A tyrosine on a helix of the target, a GNAT family N-acetyltransferase from Bacillales, sits at the center of this site, surrounded by side chains from both chains of an antibody Fv. All structures and binding effects described here are predicted by computation, and none is measured.

Target sequence: MLSYEQRTELWKKNISDTTNYVLVVENEQEEIIGFATGGTRKTNSVVNSTDLTSIYLLEEYHGKGIGKQLLKEIFTYFNQKGYEKVFVEVLAENKTRYFYEYYGAQYINNIEIKIGGKIVEELIYVWNDIDKLIEKIK

Starting Fv: VH: QVKLVQSGAEVKKPGASVKVSCKASGYTLTSLPTAWVRQAPGQGLEWIGEIYPLSGRANYAQKFQGRATMTADTSTSTVYMELSSLRSEDTAVYYCAREPPGGGGFGVWGQGTTVTVSS VL: DIQMTQSPSSLSASVGDRVTITCQASQDVDFFLNWYQQKPGKAPKLLIYYVSNLESGVPSRFSGSGSGTDYTFTISSLQPEDIATYYCQQFASYTRTFGGGTKVEIK

Binder residues are marked HC (heavy chain) or LC (light chain), and residues without either mark belong to the target. Numbering is sequential along each chain. Each variant is compared with the incumbent, the best design up to that point.

The central tyrosine, Y98, packs against LC F32, LC Y50 and LC F91 and hydrogen-bonds to HC E99 and LC R96. HC E99 also forms a salt bridge with R97. Nearby, backbone atoms of CDR-L3 hydrogen-bond to K95, while the heavy chain reaches a loop at A92 and E93 and strands bearing Y107 and E121.

The first swap, HC L54G, removes a CDR-H2 leucine that packs against E121. Computed binding goes down sharply. The variant has no reliable pose, so its contacts cannot be read. Glycine offers no side chain to cover the strand and makes the loop more flexible, and either effect could contribute.

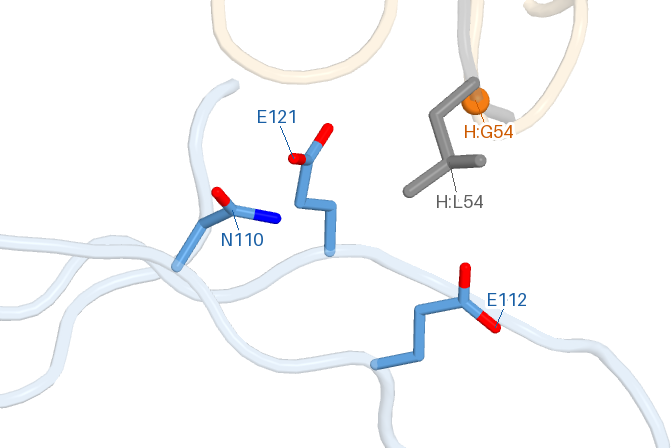
HC L54G, overlaid on the incumbent's pose near target N110, E112 and E121, with the old side chain gray, the new residue orange and target residues blue. Each close-up shows one of several predicted models, with close polar atoms joined by dashes; the text follows the consensus of the predictions, so the two can differ.

LC S93Y replaces a CDR-L3 serine whose backbone hydrogen-bonds to K95. The swap is predicted to weaken binding greatly, and no dependable pose emerges. Tyrosine has the same backbone groups, so its bulky ring may crowd the site or reshape the loop that presents them.

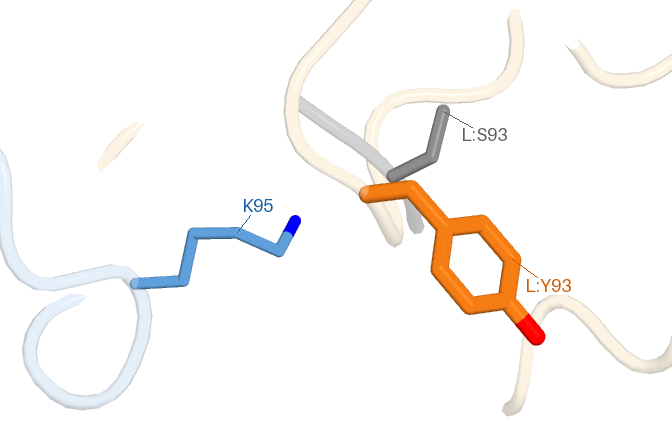
LC S93Y, superimposed on the incumbent's pose beside target K95.

In CDR-H2, HC Y52P exchanges a ring that lies against A92 and E93. A steep fall in computed binding follows, and the placement of the Fv becomes uncertain. Proline probably cannot cover this target loop as tyrosine does, and it also constrains the binder's backbone.

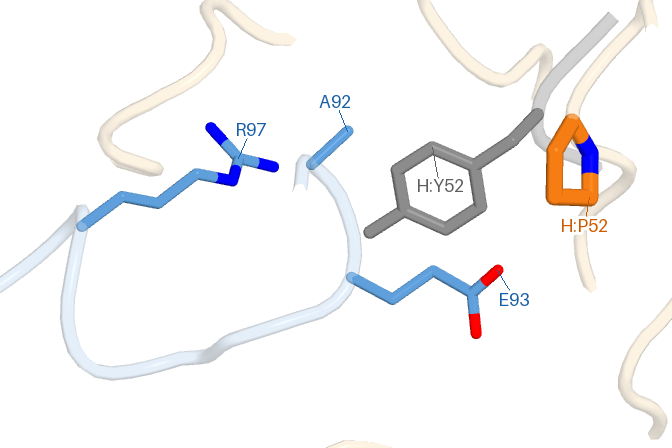
HC Y52P, overlaid on the incumbent's pose with target A92, E93 and R97.

HC T30K alters a CDR-H1 threonine that only grazes E121. Computed binding goes up, and this variant becomes the incumbent. The lysine likewise just brushes E121, without a salt bridge, but neighboring HC L29 now packs on Y107 and N110. The benefit may come from a better seating of the loop, perhaps helped by positive charge near the acidic strand.

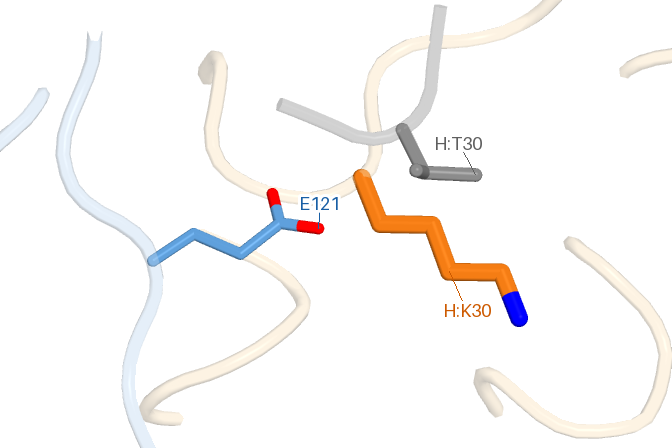
HC T30K beside target E121.

Further along CDR-H1, HC L32Y enlarges a leucine in light contact with A92, R97 and L123. This is predicted to weaken binding severely. The model settles on no convincing pose, possibly because the space among these residues cannot take a rigid ring.

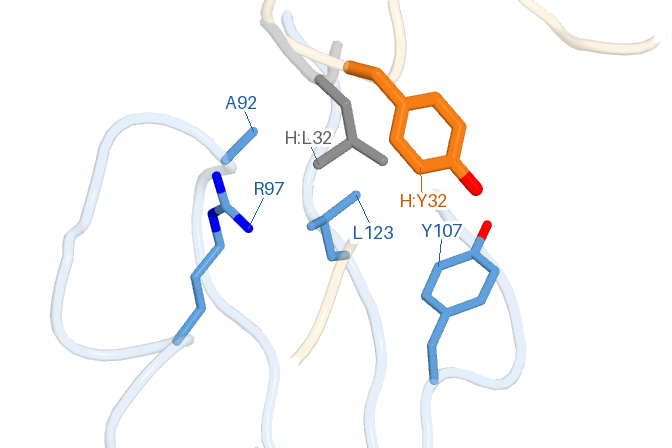
HC L32Y, placed on the incumbent's pose among target A92, R97, Y107 and L123.

HC S31L replaces a serine that packs on E121 and hydrogen-bonds to it through both backbone and side chain. Computed binding goes down. The leucine only skims Y107, N110 and E121, and HC L29 loses its packing, although HC L54 picks up E112 and I119. The added nonpolar contact apparently cannot replace a small hydroxyl donor paired with the glutamate.

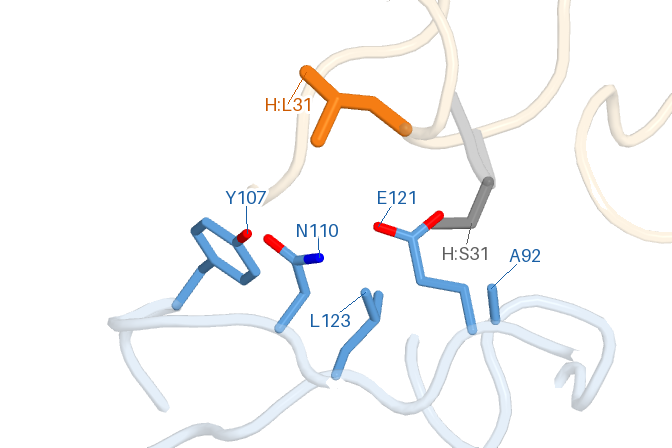
HC S31L with target A92, Y107, N110, E121 and L123.

HC L54S shortens the CDR-H2 leucine, which in the incumbent rests on V120 as well as E121. The change is predicted to weaken binding. Serine keeps only marginal contact with I119, V120 and E121. Together with the glycine variant, this suggests that the position needs enough nonpolar bulk to reach the strand.

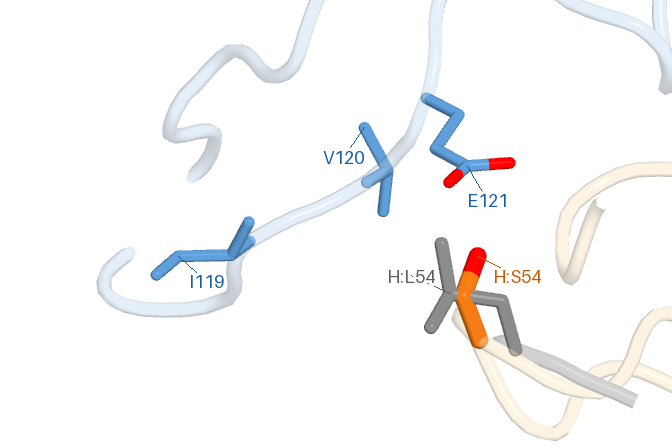
HC L54S near target I119, V120 and E121.

LC A92Y puts a ring in place of a CDR-L3 alanine that, in the incumbent, lightly touches K95. Computed binding is essentially unchanged, and the swap is not kept. The backbone of LC Y92 hydrogen-bonds to K95 while that of LC S93 lets go. One bond seems to substitute for the other, with no evident contribution from the ring.

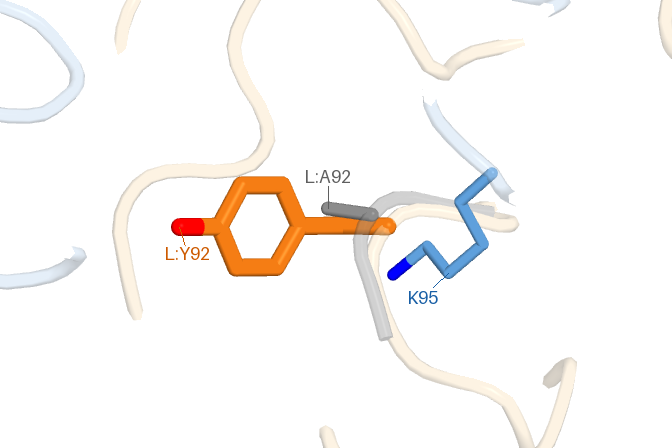
LC A92Y beside target K95.

HC L32F returns to the leucine at the edge of A92, R97 and L123. Here computed binding goes down steeply, leaving no trustworthy pose. Since phenylalanine fares as tyrosine does, the likely obstacle is the size or shape of the ring rather than the hydroxyl.

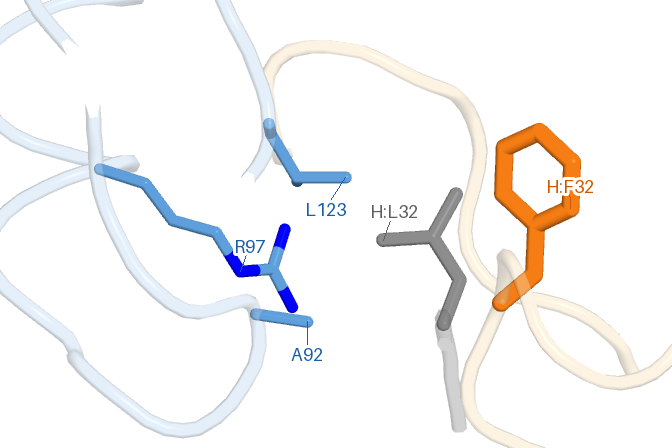
HC L32F, overlaid on the incumbent's pose with target A92, R97 and L123.

LC F91H changes one of the rings packed against Y98, in CDR-L3. The swap is predicted to weaken binding by a wide margin, and the complex cannot be modelled with confidence. Histidine is smaller and more polar, and probably makes a poorer wall for the enclosure around Y98.

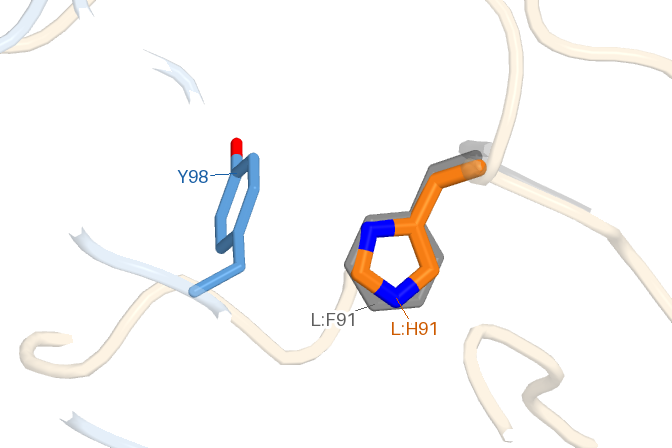
LC F91H, superimposed on the incumbent's pose next to target Y98.

HC G102K adds a side chain to a CDR-H3 glycine that makes glancing contact with E101, Y107 and Y125. It is predicted to strengthen binding, so the incumbent now carries both HC T30K and HC G102K. The lysine itself only brushes E101, but the backbones of HC P101 and HC G103 gain hydrogen bonds to Y125 and E101, respectively. HC R57 gives up a salt bridge with E93. Replacing one glycine in this glycine-rich loop may favor a conformation that fits the target better.

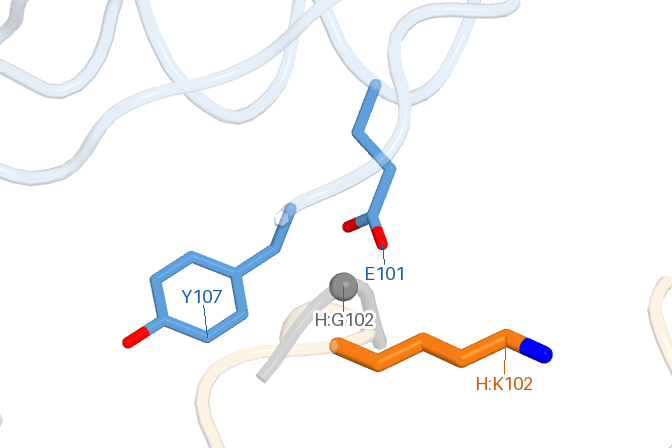
HC G102K with target E101 and Y107.

HC S31L is next applied to this incumbent, where the serine still packs on E121 and hydrogen-bonds to it. Computed binding goes down, this time by a large amount. The pose shifts, leaving the leucine loosely against I111, E112 and I113. HC L54 gains packing on E112, and HC P101 loses its bond to Y125. The serine's pairing with E121 thus appears to help position the heavy chain.

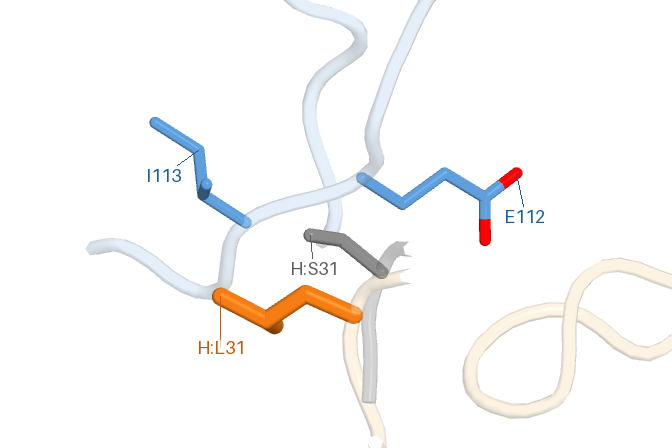
HC S31L near target E112 and I113, with the previous binder laid onto the new pose.

LC D30E lengthens a CDR-L1 aspartate that has no persistent contact with the target. Computed binding holds level, and the incumbent stays. The glutamate reaches G63 in a target loop, but this peripheral contact, made with the same charge, seems to add little.

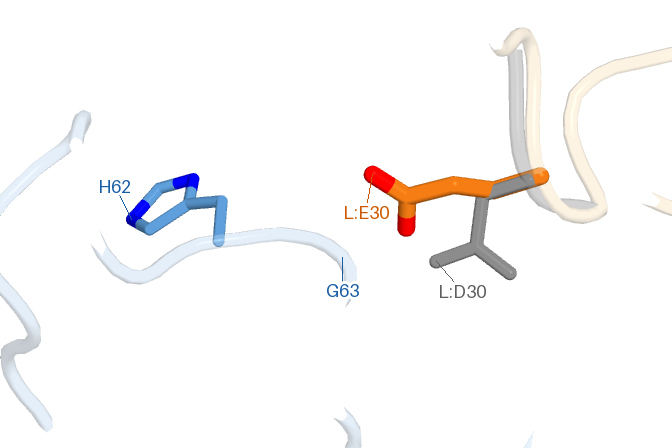
LC D30E near target H62 and G63.

HC P100A replaces a CDR-H3 proline that does not steadily touch the target. No appreciable change in binding is predicted, and the swap is set aside. Alanine makes no lasting contact either. HC P101 loses its hold on Y107 and Y125, HC L54 leaves V120, and LC R96 comes close to the like-charged K95. The contacts do not explain why these changes cost so little.

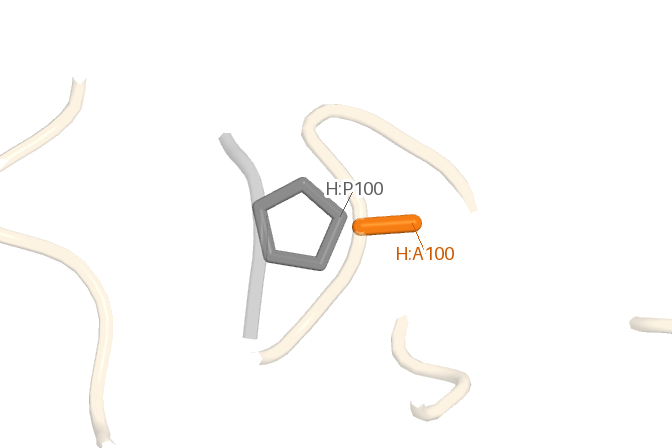
HC P100A, with no target residue close enough to be drawn.

LC F31M exchanges a CDR-L1 ring that packs on Y98, F99 and Y102. The methionine is predicted to weaken binding. It packs on Y102 and Y103 instead, while LC F32 takes up F99 and LC Y50 hydrogen-bonds to the backbone of Y98. LC R96 approaches K95, and HC P101 loses its bond to Y125. A flexible chain probably fits this aromatic patch less well than a flat ring.

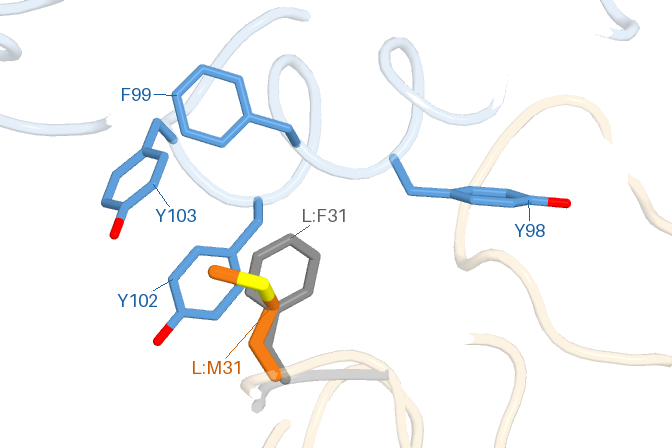
LC F31M among target Y98, F99, Y102 and Y103.

The best design overall carries HC T30K and HC G102K. It has a confidently modelled interface and is predicted to bind more strongly than the starting Fv.

Final Fv: VH: QVKLVQSGAEVKKPGASVKVSCKASGYTLKSLPTAWVRQAPGQGLEWIGEIYPLSGRANYAQKFQGRATMTADTSTSTVYMELSSLRSEDTAVYYCAREPPKGGGFGVWGQGTTVTVSS VL: DIQMTQSPSSLSASVGDRVTITCQASQDVDFFLNWYQQKPGKAPKLLIYYVSNLESGVPSRFSGSGSGTDYTFTISSLQPEDIATYYCQQFASYTRTFGGGTKVEIK

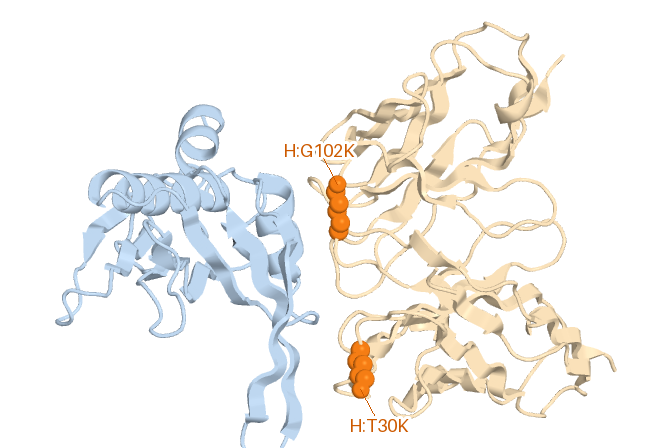
The whole final complex, with the target pale blue, the binder pale orange and the side chains that differ from the start as orange spheres.

For this target, the predictions favor aromatic packing around Y98, F99 and Y102, with phenylalanine at LC 31 and LC 91. LC F32, LC Y50, HC E99 and LC R96 complete the setting of Y98, although no variant tests them. The heavy chain does best with a tyrosine at HC 52 over A92 and E93, a leucine at HC 54 against V120 and E121, and a small hydrogen-bonding serine at HC 31 facing E121. Lysines at HC 30 and HC 102 are also favored, apparently through contacts made by their neighbors, while the swaps tried at LC 30, LC 92 and HC 100 make little difference. The predictions argue against rings at HC 32 or LC 93, leucine at HC 31, proline at HC 52, small residues at HC 54, and polar or flexible replacements for the phenylalanines that flank Y98.